Mutational analysis of a minibinder designed against RhoL

The target was the Ras-like GTP-binding protein RhoL from Pectinidae.

Target sequence: MVNASKPVSCTLVGDGMVGKTSIALSFIGKQAEENYVATVFENYAGGTSVAGEQYTVSIYDPAGKHDYASMRVCTYTDCEVILMCYNVSDRDSFDSIASFWLPEVRKFRGTKSTVILVATQTDTRNPDSDSSVSTEEGEKLAREINAGGYMETTTQNYDSVKTVFEKVVTCALKCRKKKKTLFKKISRR

Starting minibinder sequence: SNNSPLARRLAELMARFFKHNGLGKAVTDRVIARMIRKMTEEQQEKMVRALEELERTQDDPGQRERNRELLDAINEILLDVLAQ

Modelled complex:
């Protein structure tokens, strides 16, 4: 199998309390959690299958209270997909997408990386709360920022998390195809 | 140039710095080389000095204020380079 485990990379960004690390840990599974040795904390890797092909998704999570901007930003450099996360019960984290996270990614990466907007902790959504962000608000923001996708997740539903990383693979492949097509057009001229 | 003694020393220090901070897979030798090419010699000298000191003190809780100062200096240079 020539393409049995192709590498794909993504970086998690978002306010510090949105639960982005929990999404990564949920994806890589229970055995990785049981092997809680610090060998993979900032660099997680999980396998997923898309269209019958096996991929290894490397997940960069530059989190922690010592997280300087340069340490985050350097993970954007060769990263194909940015997972831009907010907590549906924390409207400030949602507002930060447009006011902070997207500007930072665009400043240092431009449009070379695909952004996927990810709503987290969707099991906590309360339509009676002004702090709660609706699905419609998330979808609208995803369109406004030209995201490659919008995903709603909760660690209570593993399939919702798995689908995010399948989308990472799909977006990375689409981006690779666009690069190949453009290169062929330039080379033939 | 990335082949100077200063640049080679800096590349070694940066590789260990990013590995210590869990970024070794994201920040490869190729990425480090690209960053160093965008630095002035003065920036490379400042980076070497800061990284050498930080490597000695980064795991010492009694050096927290100094380590923050070193990280601030490193962060300023890296952000300037990464914005290019």
């Amino acid at each position: 199998m020539v393409n049995a485990s192709k590498p794909v990379s993504c970086t998690l960004v978002g306010d510090g309390m949105v639960g982005k690390t929990s999404i990564a840990l949920s994806f890589i599974g229970k055995q990785a959690e049981e092997n809680y040795v610090a060998t993979v904390f900032e660099n997680y890797a999980g396998g997923t299958s898309v269209a019958g092909e096996q991929y290894t998704v490397s997940i960069y999570d530059p989190a922690g209270k010592h997280d300087y901007a340069s340490m985050r930003v350097c993970t954007y450099t060769d990263c194909e997909v940015i997972l831009m996360c907010y907590n549906v019960s924390d409207r400030d984290s949602f507002d930060s997408i447009a006011s902070f996270w997207l500007p930072e990614v665009r400043k240092f990466r431009g449009t070379k990386s695909t952004v996927i907007l990810v709503a987290t902790q969707t099991d906590t959504r309360n339509p009676d709360s002004d702090s709660s962000v609706s699905t419609e608000e998330g979808e609208k923001l995803a369109r406004e920022i030209n995201a490659g996708g919008y995903m709603e997740t909760t660690t209570q539903n593993y399939d919702s998390v798995k689908t995010v990383f399948e989308k990472v693979v799909t977006c990375a492949l689409k981006c690779r195809k666009k690069k190949k097509t453009l290169f062929k057009k330039i080379s033939r001229r | 140039s990335n082949n100077s003694p200063l640049a080679r020393r800096l590349a070694e220090l940066m590789a260990r710095f990013f590995k210590h901070n869990g970024l070794g897979k994201a920040v490869t030798d190729r990425v480090i080389a690209r960053m160093i090419r965008k630095m002035t010699e003065e920036q490379q000298e400042k980076m070497v000095r800061a990284l050498e000191e930080l490597e000695r003190t980064q795991d010492d809780p009694g050096q927290r204020e100094r380590n923050r100062e070193l990280l601030d200096a490193i962060n300023e240079i890296l952000l300037d380079v990464l914005a290019q």

All structures and changes in binding were computed predictions, not measurements.

The first design introduced N75D in binder helix 4, where the asparagine lay against target Y68 and S70 and hydrogen-bonded to the backbone and side chain of S70. Predicted affinity increased. The aspartate kept these hydrogen bonds and the Y68 contact, although a salt bridge between binder R30 and target D78 disappeared. A charged carboxylate probably accepted the bonds from S70 more favorably than a neutral amide. This variant became the working design.

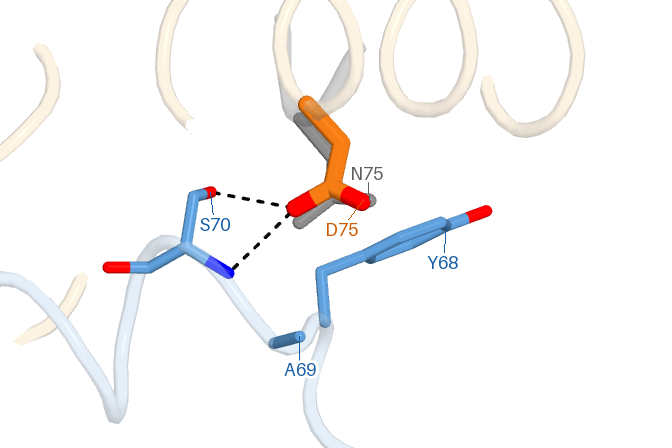
N75D beside target Y68, A69 and S70, with the old side chain in gray, the new one in orange and target residues in blue. Here and below, any dashes link polar atoms that lie close in one sampled model; some don't hold up in repeat predictions, and the text doesn't count them.

Next, F17V in helix 1 was combined with A83L in helix 4. F17 had rested on target M71, and A83 on target F108. The pair was predicted to impair binding severely. L83 reached target K107 as well as F108, but V17 made no stable contact, and the binder shifted, bringing its F18 and V27 against target M71. Removing the aromatic ring may have prompted this rearrangement, though neither mutation was tested alone.

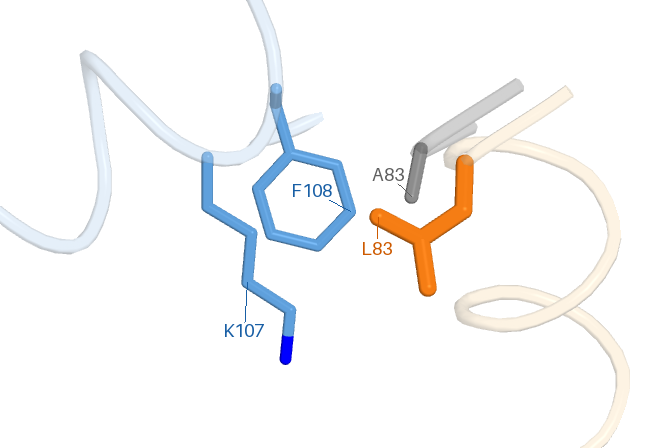
A83L with target K107 and F108.

L79I altered a helix 4 leucine that contacted target A69, S70, V73 and F108. The variant was inferior to the working design by the score. Isoleucine no longer reached V73, and binder L82 lost contact with target C74. Branching closer to the backbone probably fitted this largely nonpolar patch less well, despite the unchanged size.

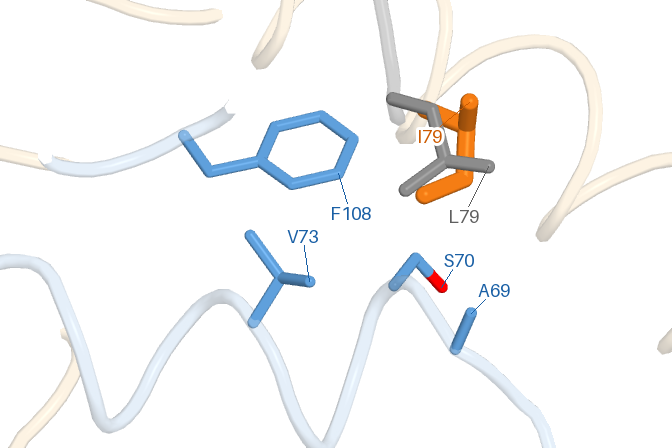
L79I with target A69, S70, V73 and F108.

In R68K, lysine replaced a helix 4 arginine that formed a backbone hydrogen bond with target Y68. Predicted affinity was essentially unchanged. The bond persisted, consistent with an interaction that did not need the arginine side chain. The working design retained R68.

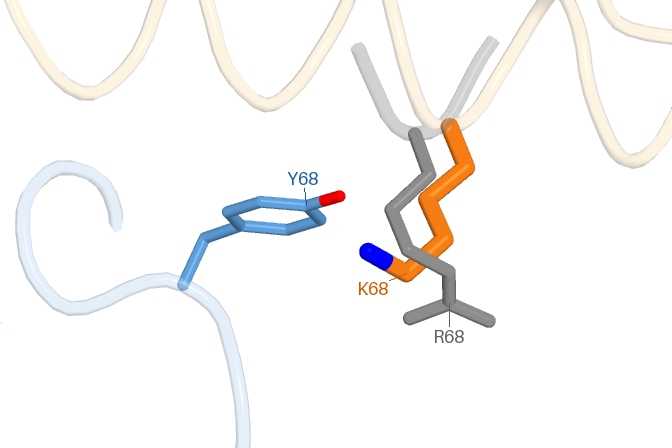
Binder mutation R68K beside target Y68.

D75A removed the carboxylate that hydrogen-bonded to target S70, from a residue that also touched target Y68. This design was expected to be a much weaker binder, and it could not be placed reliably on the target. Because the mutation was made alone, the result suggested that the polar side chain at position 75 anchored the complex.

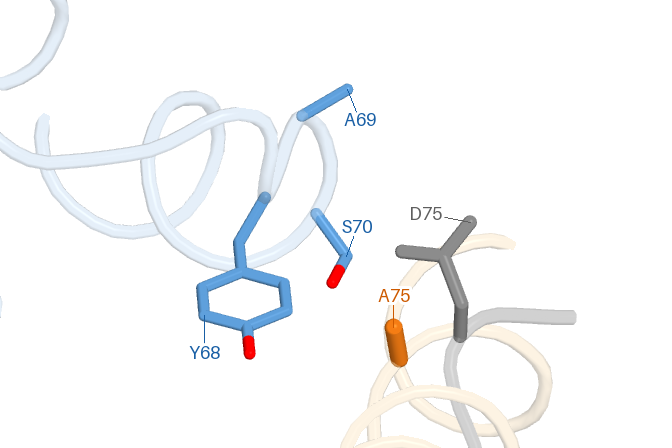
D75A with target Y68, A69 and S70.

N21H in helix 1 was paired with K25A in the following loop. N21 had touched target M71, while K25 lay against target E42 and formed a backbone hydrogen bond with it. By the score, the variant was comparable to the working design. H21 kept the M71 contact and added packing and a backbone hydrogen bond with target H66, and the salt bridge from binder R30 to target D78 returned. A25 still touched E42 but lost the hydrogen bond. Gains and losses may have canceled, and neither mutation was kept.

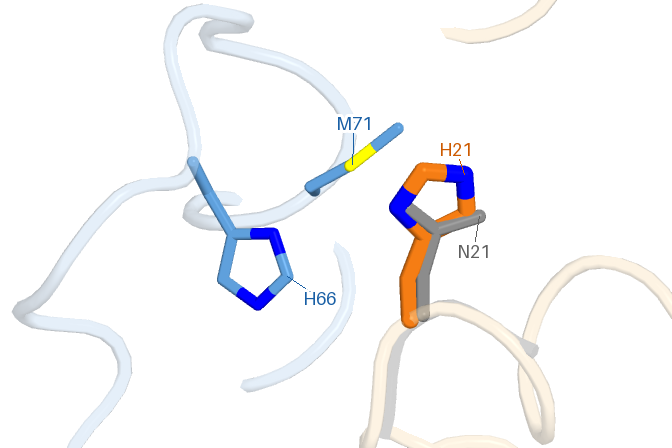
N21H with target H66 and M71.

Another design combined M47F, at a helix 3 position without stable target contact, with D75S, at the aspartate that engaged target Y68 and S70. Predicted affinity decreased sharply. F47 likewise made no lasting contact. S75 bonded to the S70 side chain but lost the S70 backbone and Y68, and binder N21 left target M71. Serine was probably too short to replace aspartate, although an effect of M47F on the binder's fold could not be excluded.

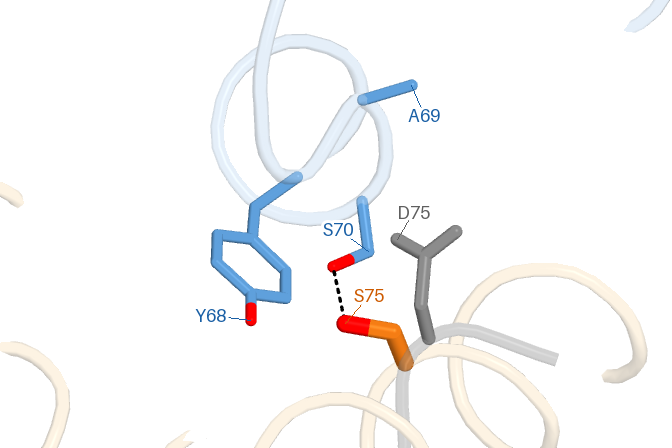
D75S with target Y68, A69 and S70.

F17L and D75L substituted leucine for both the ring on target M71 and the carboxylate at target S70. The result was far inferior by the score, with no dependable model of the complex. Leucine's side chain cannot form hydrogen bonds, so the loss was consistent with D75A, but the share due to F17L remained unknown.

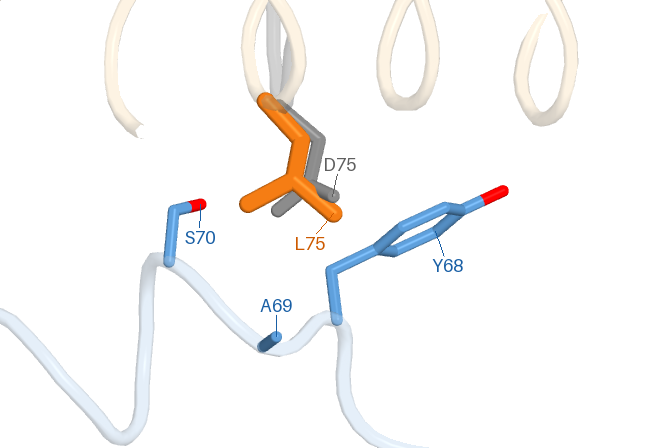
D75L superimposed on the working design's pose, with target Y68, A69 and S70.

G22H changed a loop glycine that only grazed target E42, and the accompanying D75W changed the aspartate bonded to target S70. Together they were predicted to impair binding greatly. No reliable binding orientation emerged. Tryptophan probably could neither reproduce the aspartate's bonds nor fit its space, while the histidine's effect could not be separated.

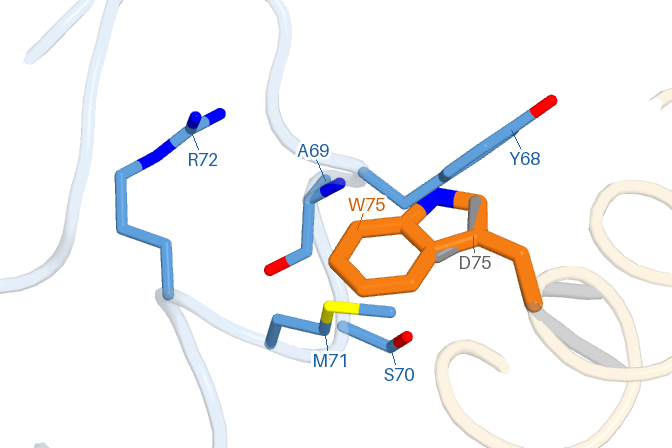
D75W overlaid on the working design's pose, with target Y68, A69, S70, M71 and R72.

L23K replaced a loop leucine resting on target M71, while D75N restored the original asparagine at the contact with target Y68 and S70. A large decrease in predicted affinity followed. N75 preserved the hydrogen bonds and the Y68 contact, whereas K23 had no stable partner on the target. The reversion presumably gave up the earlier gain, and replacing a hydrophobic contact with a charged side chain probably added to the cost.

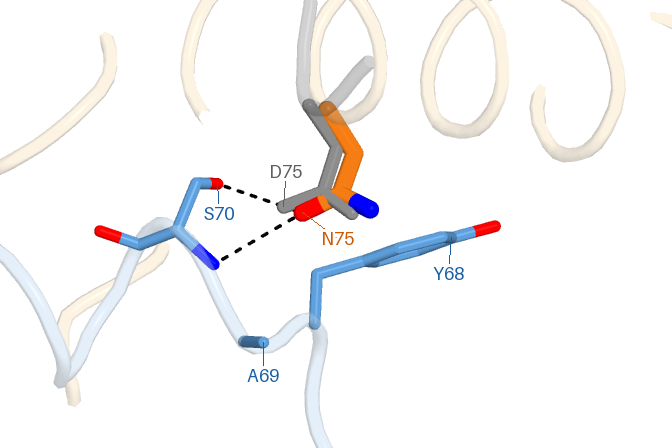
D75N with target Y68, A69 and S70.

G22K in the loop was then combined with L71M in helix 4. G22 had made only marginal contact with target E42, and L71 lay against target Y68. This design was superior by the score. K22 packed against E42, the new binder M71 kept the Y68 contact, and binder L23 additionally reached target C74. Lysine may have complemented the acidic E42, although no salt bridge was modelled, and flexible methionine may have adapted better to the tyrosine ring. Their contributions were not separated, and both joined N75D in the working design.

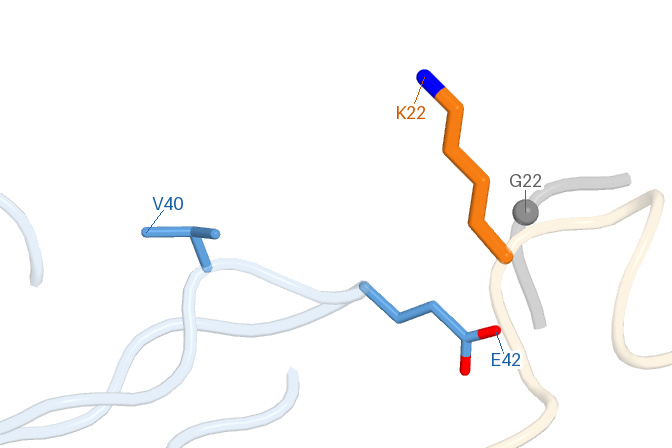
G22K with target V40 and E42.

G24K placed lysine at a nearby loop glycine that formed a backbone hydrogen bond with target E42. The variant was expected to bind about as well as the working design. K24 made no persistent target contact, and the contacts did not explain why losing the bond cost so little. The mutation was not carried forward.

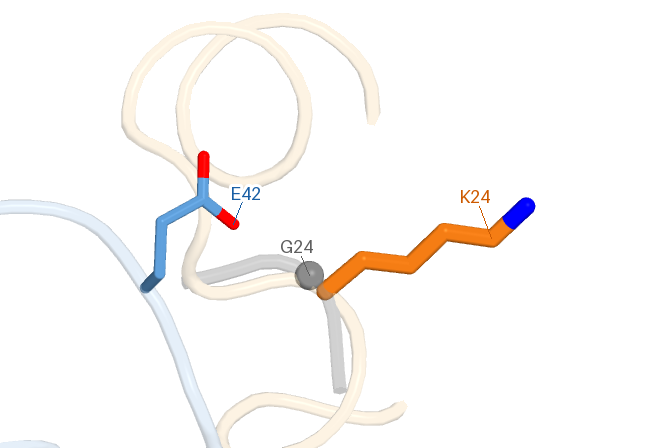
G24K beside target E42.

L79F and A83Q were introduced together in helix 4, where L79 contacted target A69, S70, V73 and F108, and A83 touched F108. Predicted affinity decreased substantially. Q83 gained a hydrogen bond to target K107, but F79 lost V73. Binder R68 and D72 also lost their hydrogen bonds with target Y68, and binder L23 separated from target C74. The larger side chains may have disturbed the seating of the helix, outweighing the new bond.

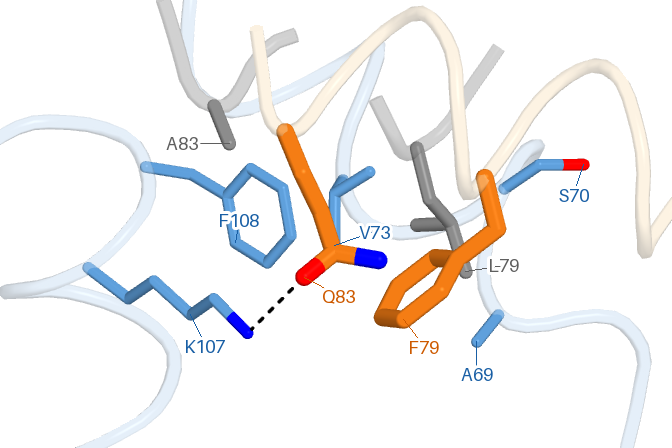
L79F and A83Q with target A69, S70, V73, K107 and F108.

R34Q in helix 2 was paired with L78E in helix 4. R34 had formed a salt bridge with target D78, and L78 had lain against target S70. The model indicated a much weaker binder and gave no trustworthy arrangement of the complex. Loss of the charge pair, partial burial of a new carboxylate near binder D75, or both could have been responsible.

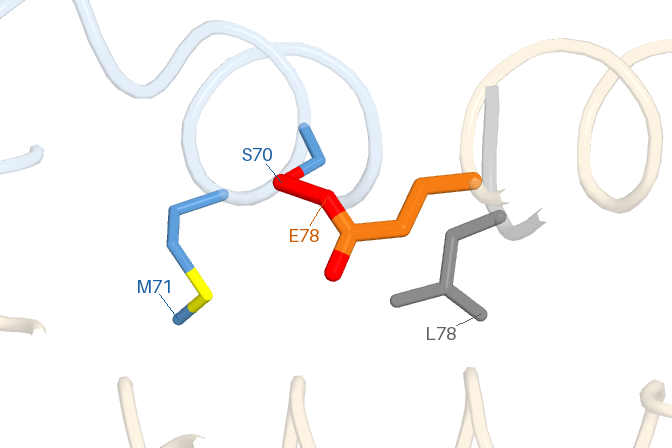
L78E with target S70 and M71.

M71I exchanged the binder methionine that rested on target Y68 for isoleucine. The mutation was predicted to impair binding markedly. I71 still touched Y68, but binder L23 lost target C74 and binder L79 lost target V73. Since leucine and methionine had both been accommodated here, branching at the beta carbon probably disturbed the helix or its packing.

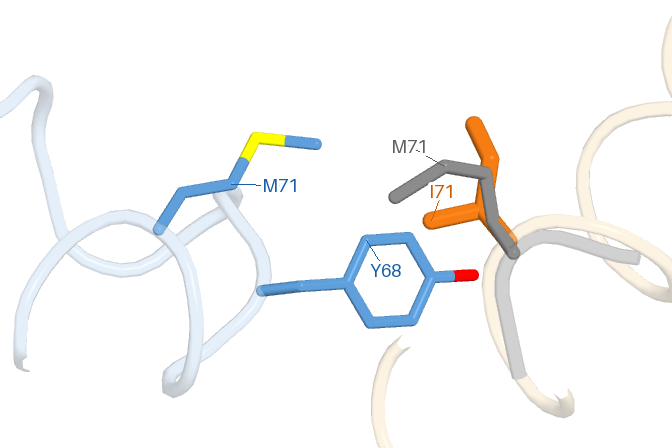
Binder mutation M71I with target Y68 and target M71.

D75W was also examined alongside L82D. D75 had engaged target Y68 and S70, and L82, further along helix 4, had contacted target V73, C74 and F108. This design was far inferior to the working design by the score, and its position on the target was uncertain. Either mutation could have contributed, as one removed the carboxylate serving S70 and the other put a charge at a position facing a hydrophobic patch.

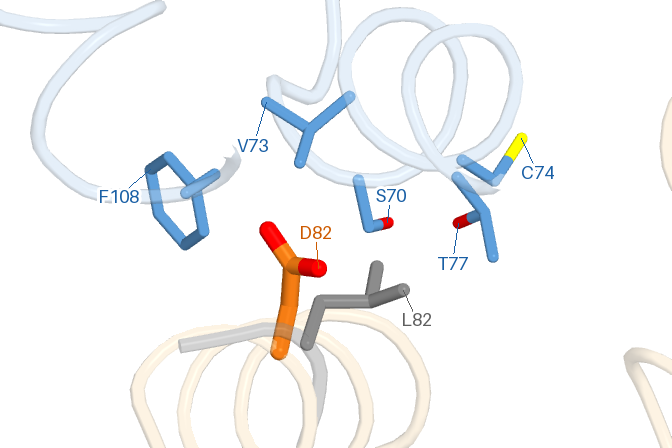
L82D superimposed on the working design's pose, with target S70, V73, C74, T77 and F108.

The best design overall carried G22K, L71M and N75D. Its interface was modelled with confidence, and it was expected to be a much stronger binder than the starting design.

Final sequence: SNNSPLARRLAELMARFFKHNKLGKAVTDRVIARMIRKMTEEQQEKMVRALEELERTQDDPGQRERNRELMDAIDEILLDVLAQ

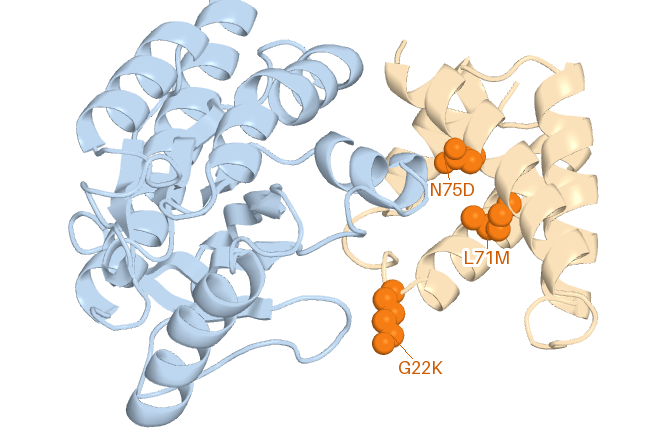
The final complex, with the target in pale blue, the binder in pale orange and the side chains introduced by G22K, L71M and N75D as orange spheres.

Overall, the predictions favored an interface centered on binder helix 4, with aspartate at position 75 bonded to the backbone and side chain of target S70. Asparagine there was inferior by the score, and every design with alanine, serine, leucine or tryptophan was far inferior, although of these only alanine was tested alone. Around this polar anchor, the preferred side chains were hydrophobic and specific in shape: methionine at 71 against target Y68, and leucines at 79 and 82 against target V73 and F108. Isoleucine at 71 or 79 decreased predicted affinity.

On the less direct evidence of paired mutations, the predictions also favored binder F17 and L23 against target M71, K22 beside target E42, R34 paired with target D78, and a small residue at 83. They argued against charged residues at binder positions 23, 78 and 82, and against extra bulk at 79 and 83. Binder positions 21, 24, 25 and 68 tolerated the substitutions tried, and added hydrogen bonds brought no predicted benefit in designs that also lost existing ones.